# A nanobody at the cyclophilin pocket of cyp7

A tryptophan forms one wall of a shallow pocket in the target, the cyclophilin-type domain of peptidylprolyl isomerase cyp7 from Schizosaccharomyces pombe. The binder was a nanobody (VHH) whose CDR3 loop lay across that pocket. Every structure and every verdict on binding here came from computation, not experiment.

Target sequence: ATGTVILKTTRGDIQIELWCKEVPKACRNFIQLCLEGYYDGTIVHRVVPEFLIQGGDPTGTGMGGESIYGEPFAVETHPRLRFIRRGLVGMACTENEGNNSQFFITLGPTPEWNGKQTLFGRVVGDTIYNVVRISELELDANQRPVFPPKIISTEV

Starting nanobody: EVQLVESGGGVVQPGRSLRLSCAASGFTLSKYIMHWVRQAPGKGLEWIGNIWQLGSINYNPSLKSLVTISRDDSTNTLYLQMNSLRAEDTAIYYCAKQEPPTGEDRSPTTKVYWGKGTLVTVSS

Predicted starting complex, target first:
């Protein structure tokens, strides 16, 4: 790993170690968006209990987000990076569109996404427990927290 | 059967206004988050804005001063008013119904039902 980002949220910090050598395009995108303050004020807009949390969309809906490249970019995979445990960070997207800014964090193994979703980082240390606590928040009928956590700022 | 039919597109001169309609059938608009999205030639999708179930409206900040979204629940129709049109507003305009996850849906992909789109060409 060659990079670290801290998402400072209203529900605690989430520290993410990035695989910049293995998935350079996705990591560059994520790091640069953080440096630009792109994620500041965005929310965790979707939680699937015991499975994932999802955020990184300035619209707060799952329909938005932009990459630093001016267009969505293709799935970026590496044979050694597999969705085998909780705390892994991948790129999310709108159906039939490539990667932009949205990301998810796993709460358990999701091997069905190997080769299909970009896996670019992992949550490190005890900050995984902040992710778990977010996953336990009260949700509405759309898998959205009633009071969504907010990314206050990011540190690279 | 769910259908979204956009209309009101066409060729317009720069500086003019245009109102697009999205007639929905097979579901009640006010039960879903509805979006307007556009795609300019050779570009990706650009989110314009949405309207939430209870009527809260959000806009793409770069377009906020140029567009107005509204919904008429009695006719089940979504509208996009566009003002002071410019050549860069040339695009196919889509309305979109955001699909709520089903009980087994764990995908990080947002599922969307798209309308057919209506072409707006701003020509000087």

Residues are numbered sequentially along each chain, not by an antibody scheme, and belong to the nanobody unless marked as the target's. Each trial applied one or more swaps to the baseline, the best design up to that point.

## The target's Thr61 loop and the pocket beside it

Trial 1 combined Ser56 to Asp, Gln98 to Met and Asp105 to Lys, and was inferior by the score. Gln98 in CDR3 had hydrogen-bonded to the backbone of target Thr61, a role for which methionine lacks the amide. Ser56 in CDR2 had no steady partner, and Asp105 in CDR3 only grazed target Arg46, Val48 and Gln143. The variant could not be placed reliably on the target, and no single swap could be blamed.

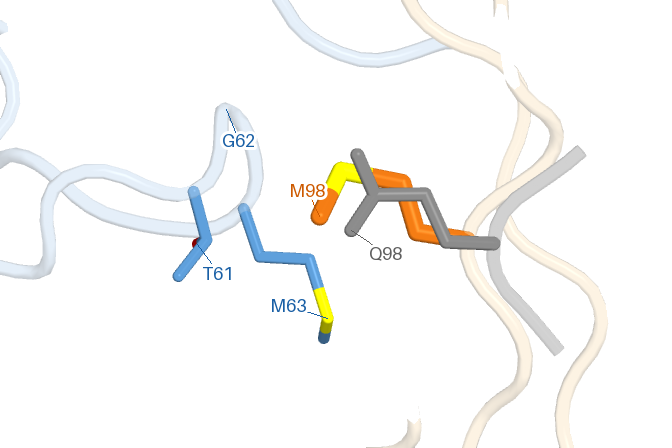
Gln98 to Met beside target Thr61, Gly62 and Met63, with the old side chain gray, the new one orange and the target's residues blue. These views use one predicted model apiece and draw its polar contacts as dashes; some don't hold up in repeat predictions, and the text doesn't count them.

Trial 2 made Gln53 to His, Thr110 to Phe and Val112 to Tyr, giving a poorer predicted binder. Gln53 in CDR2 had merely brushed target Asn142, but the CDR3 positions were closely engaged. Thr110 hydrogen-bonded to the backbone of target Gly62 and paired its own backbone with target Cys93 and Glu95, while Val112 rested on target Met63 and Thr94. No dependable complex emerged, perhaps because two aromatic rings crowded this stretch.

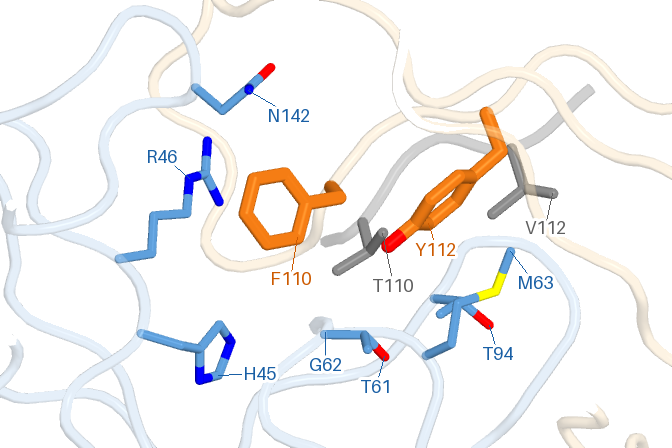
Thr110 to Phe and Val112 to Tyr, with target residues including Gly62, Met63 and Thr94.

In trial 3, Pro101 to Ser, Pro108 to Thr and Thr110 to Asn were together inferior by the score. Pro108 had filled the pocket formed by target Leu52, Ala92, Phe104, Trp113 and Gln117, and Pro101 lay against target Asn142 and Gln143. The binding mode became uncertain. Replacing two prolines with polar residues may have cost CDR3 both shape and nonpolar contact, though the swap at 110 could also have contributed.

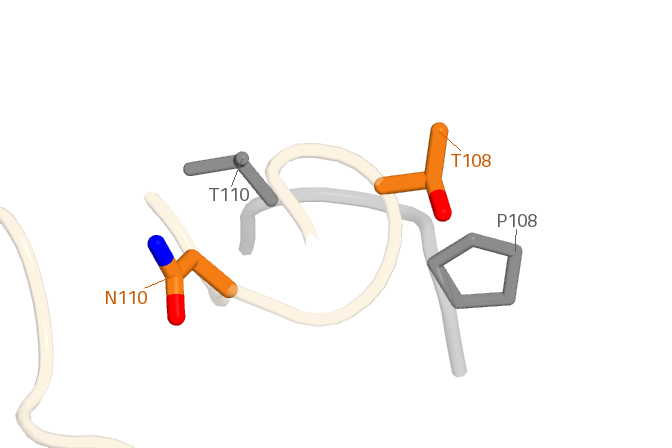
Pro108 to Thr and Thr110 to Asn, with the old binder laid onto the new pose and no target residue near enough to draw.

Trial 4 tested Gln98 to Ser alone, and the result was a poorer predicted binder. The model no longer settled on a trustworthy arrangement. Serine can form hydrogen bonds, but it was probably too short to reach the backbone of target Thr61 as glutamine had.

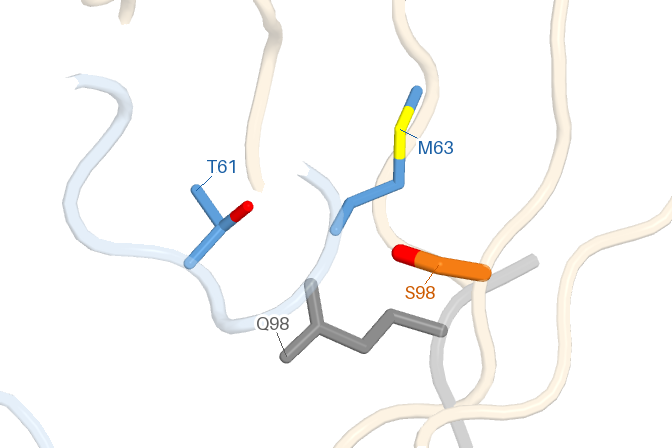
Gln98 to Ser near target Thr61 and Met63.

## CDR3 in the pocket and along its rim

Thr109 to Arg, in trial 5, proved inferior by the score. Threonine had sat against target Glu95, so a positive charge might seem a natural match, yet no credible pose was found. Position 109 directly follows the proline in the pocket, and a long, charged side chain may have been hard to accommodate there.

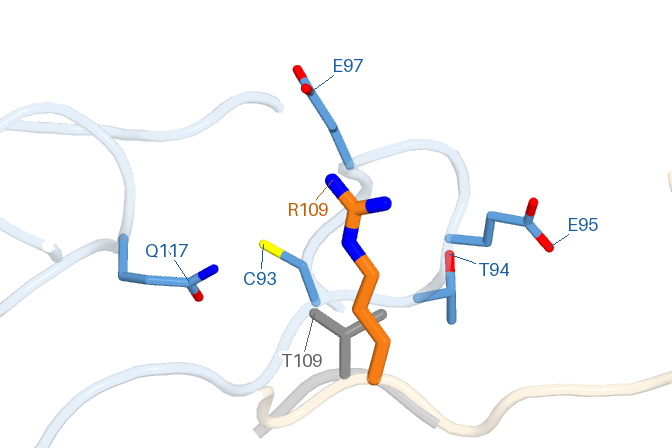
Thr109 to Arg among target Cys93, Thr94, Glu95, Glu97 and Gln117.

Trial 6 changed Pro101 to Gly and yielded a poorer predicted binder. Proline had leaned on target Asn142 and Gln143, whereas the glycine variant had no well-defined placement. Glycine offers no side chain to pack and makes a loop more flexible, and either effect could account for the loss.

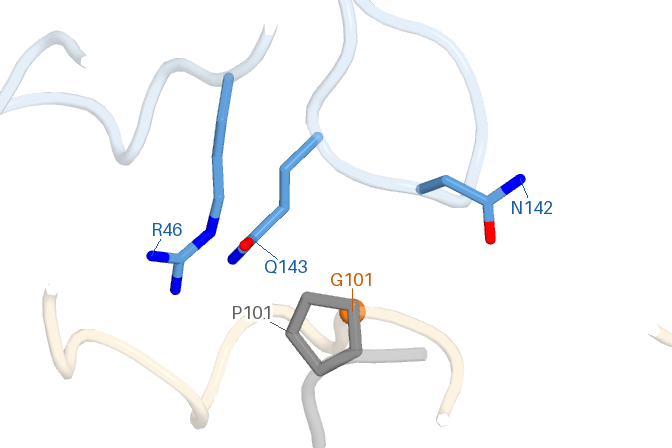
Pro101 to Gly beside target Arg46, Asn142 and Gln143.

With Gln98 to Tyr, trial 7 was inferior by the score. Its pose was too uncertain to show any substitute for the bond to target Thr61. Since both a smaller and a larger hydroxyl-bearing residue had lost on their own, the position appeared to need glutamine's particular reach and amide.

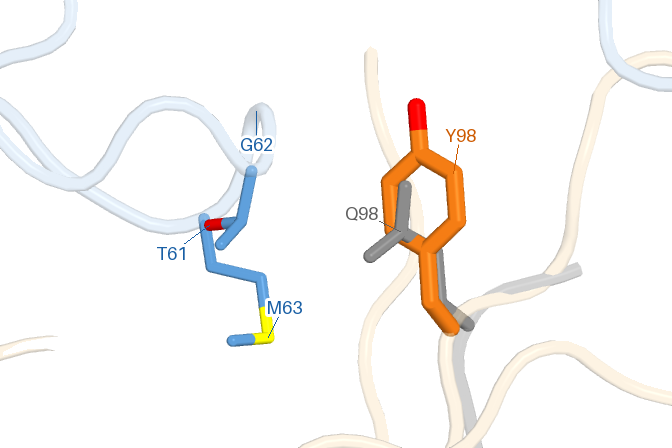
Gln98 to Tyr beside target Thr61, Gly62 and Met63.

Trial 8 brought together Ser107 to Ile, Lys111 to Phe and Val112 to Phe, and produced a poorer predicted binder. The backbone of Ser107 had hydrogen-bonded to target Arg46, Lys111 had skimmed target Glu95, and Val112 had touched target Met63 and Thr94. The new contacts could not be read with confidence. Added bulk may have displaced the loop, although an aromatic residue at 112 was never tested alone.

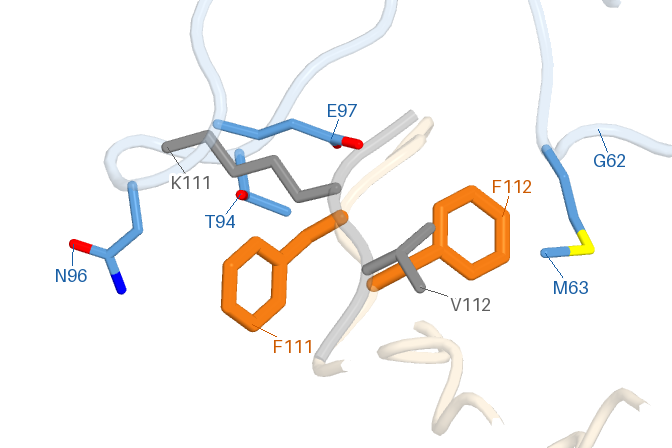
Val112 to Phe and Lys111 to Phe near target Gly62, Met63, Thr94, Asn96 and Glu97, with the old binder laid onto the new pose.

Pro108 to Arg made trial 9 inferior by the score. Proline had nestled against target Phe104 and Trp113, with a backbone hydrogen bond to target Gln54, while arginine left the complex unresolved. Cyclophilins recognize proline in their substrates, and this largely nonpolar pocket probably suited the compact ring better than a long, charged chain.

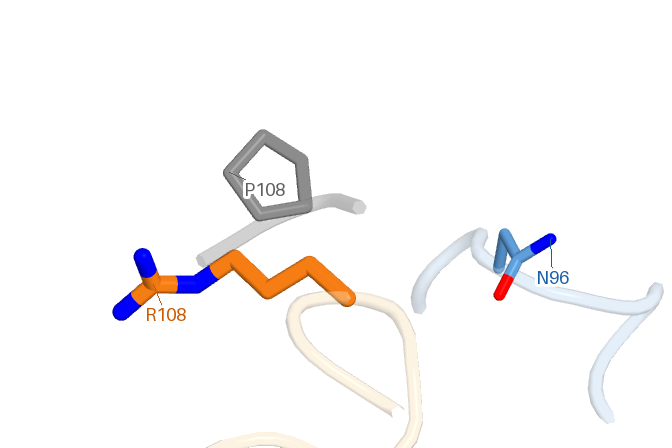
Pro108 to Arg near target Asn96, with the old binder laid onto the new pose.

## CDR2 and the rim at target Glu95

Trial 10 combined Trp52 to Asp, Gln53 to Asn and Thr109 to Ile, and gave a far better predicted binder. In CDR2, Trp52 had lain against target Thr61 and Arg144, whereas Asp52 only grazed target Asn142. Asn53 turned a glancing contact with that same asparagine into a hydrogen bond. In CDR3, Ile109 kept the contact with target Glu95.

Elsewhere, Leu54 gained packing against target Asp140 and Asn142, and framework Trp47 reached target Thr61, although Pro108 lost its backbone bond to target Gln54. Removing the bulky tryptophan may have let CDR2 settle closer, but this trial could not divide the credit. All three swaps entered the baseline.

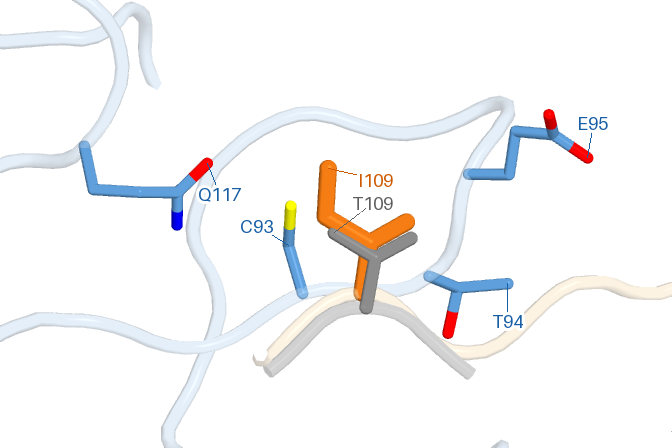
Thr109 to Ile beside target Cys93, Thr94, Glu95 and Gln117.

Trial 11 returned Ile109 to Thr and was inferior to the new baseline by the score. Threonine touched target Cys93 as well as Glu95 and hydrogen-bonded to target Gln117, while Asp105 gained a salt bridge with target Arg46. However, His35 and Gln98 lost their contacts with target Thr61, and Pro101 lost its packing against target Arg46.

This reversal showed that isoleucine itself contributed. Its branched, nonpolar side chain may have seated the loop in a way that preserved contacts farther off, which apparently mattered more than the added polar bonds.

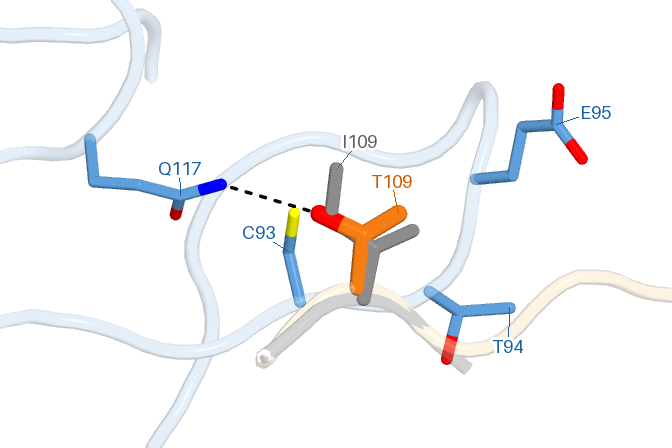
Ile109 to Thr beside target Cys93, Thr94, Glu95 and Gln117.

## The three CDRs across the target's face

In trial 12, His35 to Trp, Gly103 to Asn and Lys111 to Arg made a far poorer predicted binder. His35 in CDR1 had fitted against target Thr61 and Met63, Gly103 lay at the edge of target Gln143, and Lys111 now rested on target Glu95. No reliable pose remained. Crowding of the target loop by tryptophan was one plausible cause, and loss of glycine's backbone freedom another.

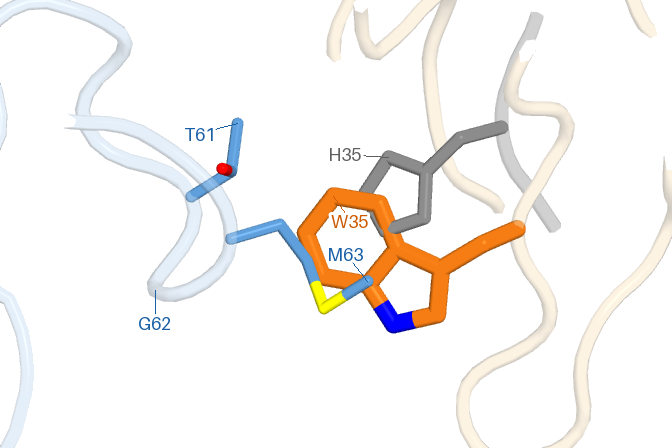
His35 to Trp beside target Thr61, Gly62 and Met63.

Trial 13, with His35 to Val, Asn50 to Gln and Pro108 to Trp, was far inferior by the score. In the baseline, Pro108 occupied the pocket and shared a backbone hydrogen bond with target Cys93. His35 contacted target Thr61 and Met63, and Asn50 in CDR2 just reached that threonine. The variant could not be positioned with confidence. Tryptophan was probably too large for the pocket, though its effect was not isolated.

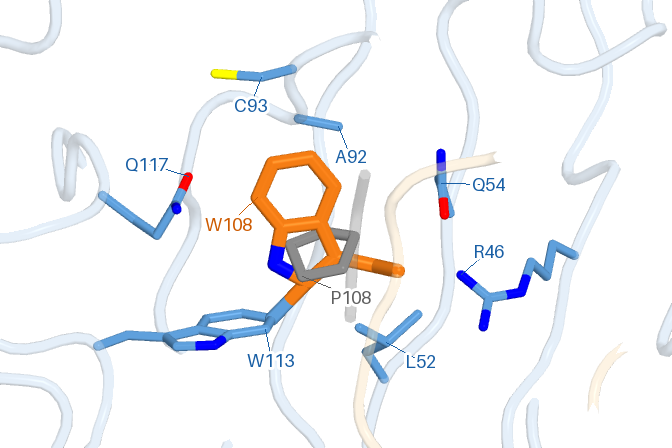
Pro108 to Trp, with target residues including Leu52, Ala92, Trp113 and Gln117.

Leu54 to Ser, Arg106 to Lys and Ile109 to Thr gave a poorer predicted binder in trial 14. Serine gave up leucine's packing against target Asp140, Ala141 and Asn142, while lysine kept arginine's contacts with target Val48 and Phe51. Thr109 again bonded to target Gln117, and the same contacts with target Thr61 and Arg46 vanished as in trial 11. New contacts from Trp47 and Asp105 did not compensate. The repeated pattern pointed to position 109, leaving the separate cost of losing Leu54 unknown.

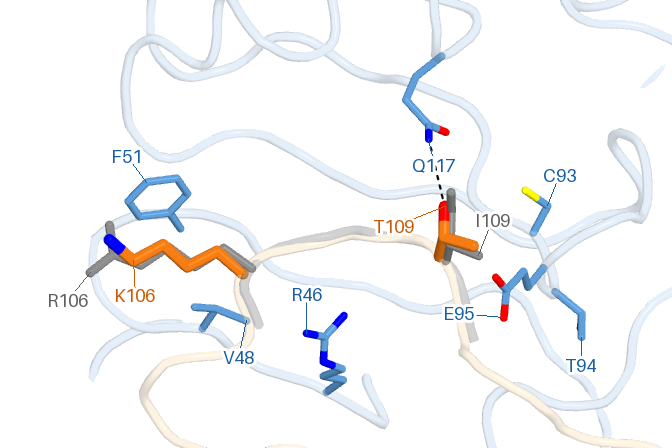
Arg106 to Lys and Ile109 to Thr, with target residues including Val48, Phe51, Glu95 and Gln117.

Trial 15 introduced Asn50 to Pro, Leu54 to Asn and Pro101 to Leu, and came out far inferior by the score. Leu54 had covered target Asp140 through Asn142, and Pro101 had met target Arg46, Asn142 and Gln143, so two swaps affected the same target loop. Asn50 had made little contact, but proline there could have distorted the strand leading into CDR2. Without a dependable pose, these explanations could not be separated.

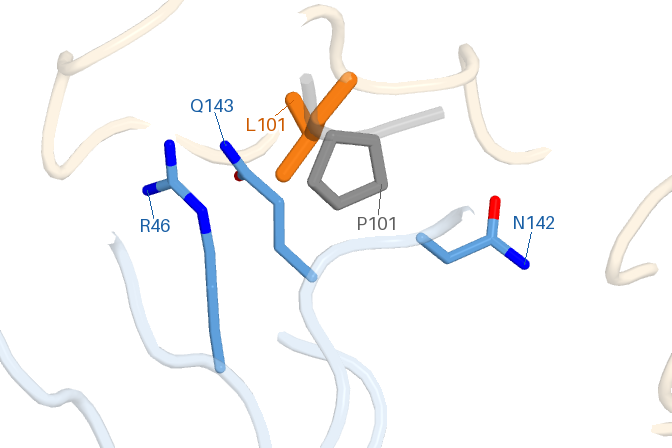
Pro101 to Leu beside target Arg46, Asn142 and Gln143.

## The aromatic surface at target Phe51 and Trp113

Trial 16 isolated Arg106 to Lys, which was probably inferior by the score. Both side chains lay against target Val48 and Phe51, so the contacts did not explain a difference. Arginine's flat guanidinium group may suit an aromatic neighbor better than lysine's amine does.

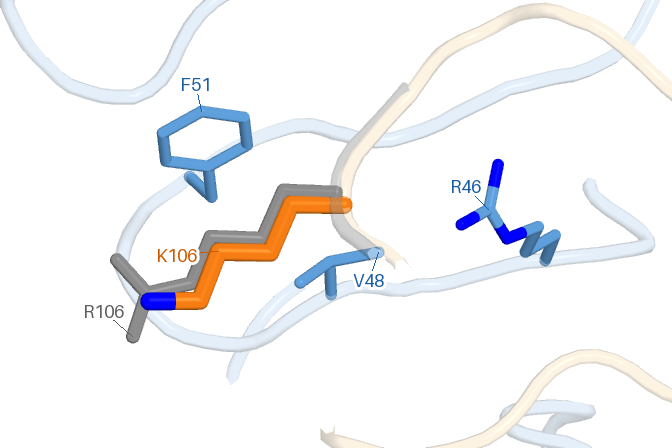
Arg106 to Lys beside target Arg46, Val48 and Phe51.

Pro108 to Leu, the only swap in trial 17, produced a far poorer predicted binder. Proline's fit against target Ala92, Phe104, Trp113 and Gln117 gave way to an uncertain pose. Leucine is also nonpolar, so hydrophobicity alone appeared insufficient. The ring's shape and its restraint on the backbone probably mattered too.

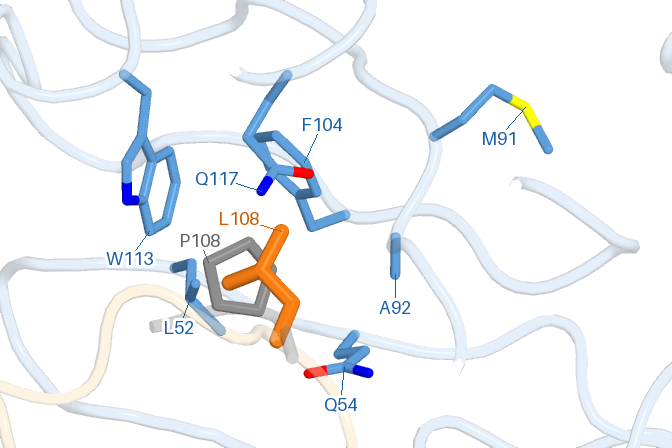
Pro108 to Leu, with target residues including Leu52, Ala92, Phe104 and Trp113.

## Around target Asn142 and Arg46

Trial 18 changed Asp52 to Ser and was superior by the score. Aspartate had only brushed target Asn142, and serine made no lasting contact, so the contacts left the gain unexplained. A small, neutral residue may have avoided the cost of holding a negative charge near the loop bearing target Asp140. Ser52 joined the baseline.

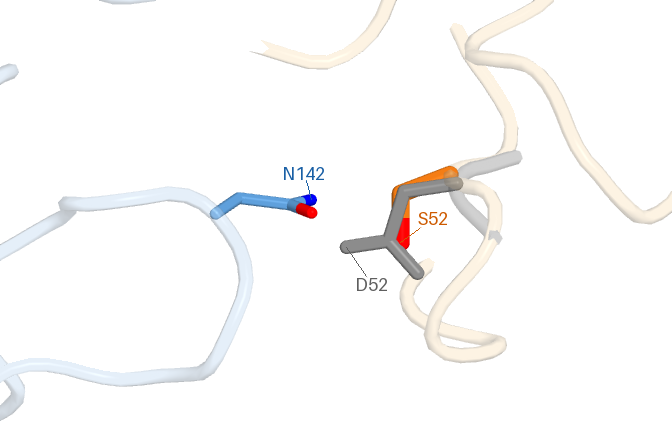
Asp52 to Ser near target Asn142.

In trial 19, Pro101 to Tyr gave a better predicted binder. Proline had touched target Arg46 and Asn142 in this baseline, whereas tyrosine lay against target His45, Arg46 and Gln143. Neighboring Thr102 gained a backbone hydrogen bond to target Gln143, and framework Val37 met target Met63. Taken with the glycine result, this suggested that the position rewarded a broad packing surface and did not require proline. Tyr101 was kept.

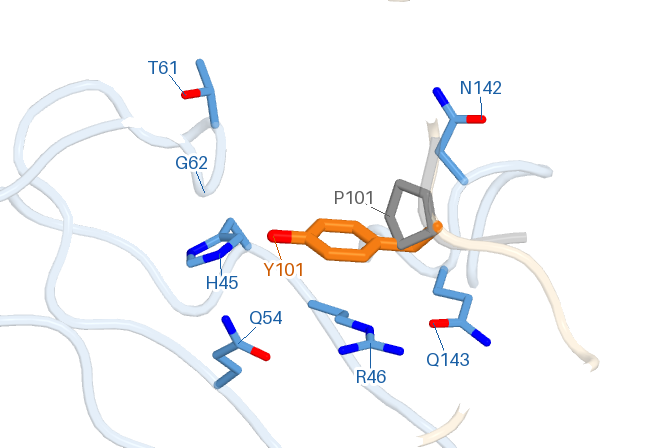
Pro101 to Tyr, with target residues including His45, Arg46, Asn142 and Gln143.

## The whole interface

The design from trial 19 was the best overall and a far better predicted binder than the start, with a confidently modelled interface. Its net swaps were Trp52 to Ser, Gln53 to Asn, Pro101 to Tyr and Thr109 to Ile.

Final nanobody: EVQLVESGGGVVQPGRSLRLSCAASGFTLSKYIMHWVRQAPGKGLEWIGNISNLGSINYNPSLKSLVTISRDDSTNTLYLQMNSLRAEDTAIYYCAKQEPYTGEDRSPITKVYWGKGTLVTVSS

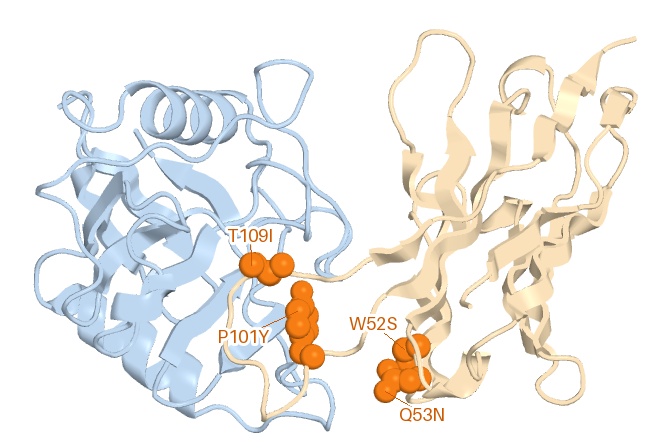
The final complex, with the target pale blue, the nanobody pale orange and the side chains that differ from the start as orange spheres.

The predictions favored a CDR3 that placed Pro108 in the pocket at target Phe104 and Trp113, flanked by backbone bonds from Asp105 and Ser107 to target Arg46 and from Thr110 to target Cys93 and Glu95. They preferred branched, nonpolar isoleucine at 109, aromatic tyrosine at 101, glutamine's long amide at 98 and probably arginine at 106. In CDR2, small, neutral serine was preferred to aspartate at 52, while Asn53 and Leu54 held the target's Asn142 loop, though neither was tested alone. His35, Val37, Trp47, Val112 and Trp114 supplied the packing around target Thr61 and Met63.

The predictions argued against replacing Pro108 or Gln98, against glycine at 101, and against arginine or threonine at 109. Aromatic bulk at 35, 110 and 112 also looked unfavorable, but only in combined swaps. Overall, they favored side chains that kept the pocket and both flanking target loops engaged at once, even over alternatives that offered an extra salt bridge.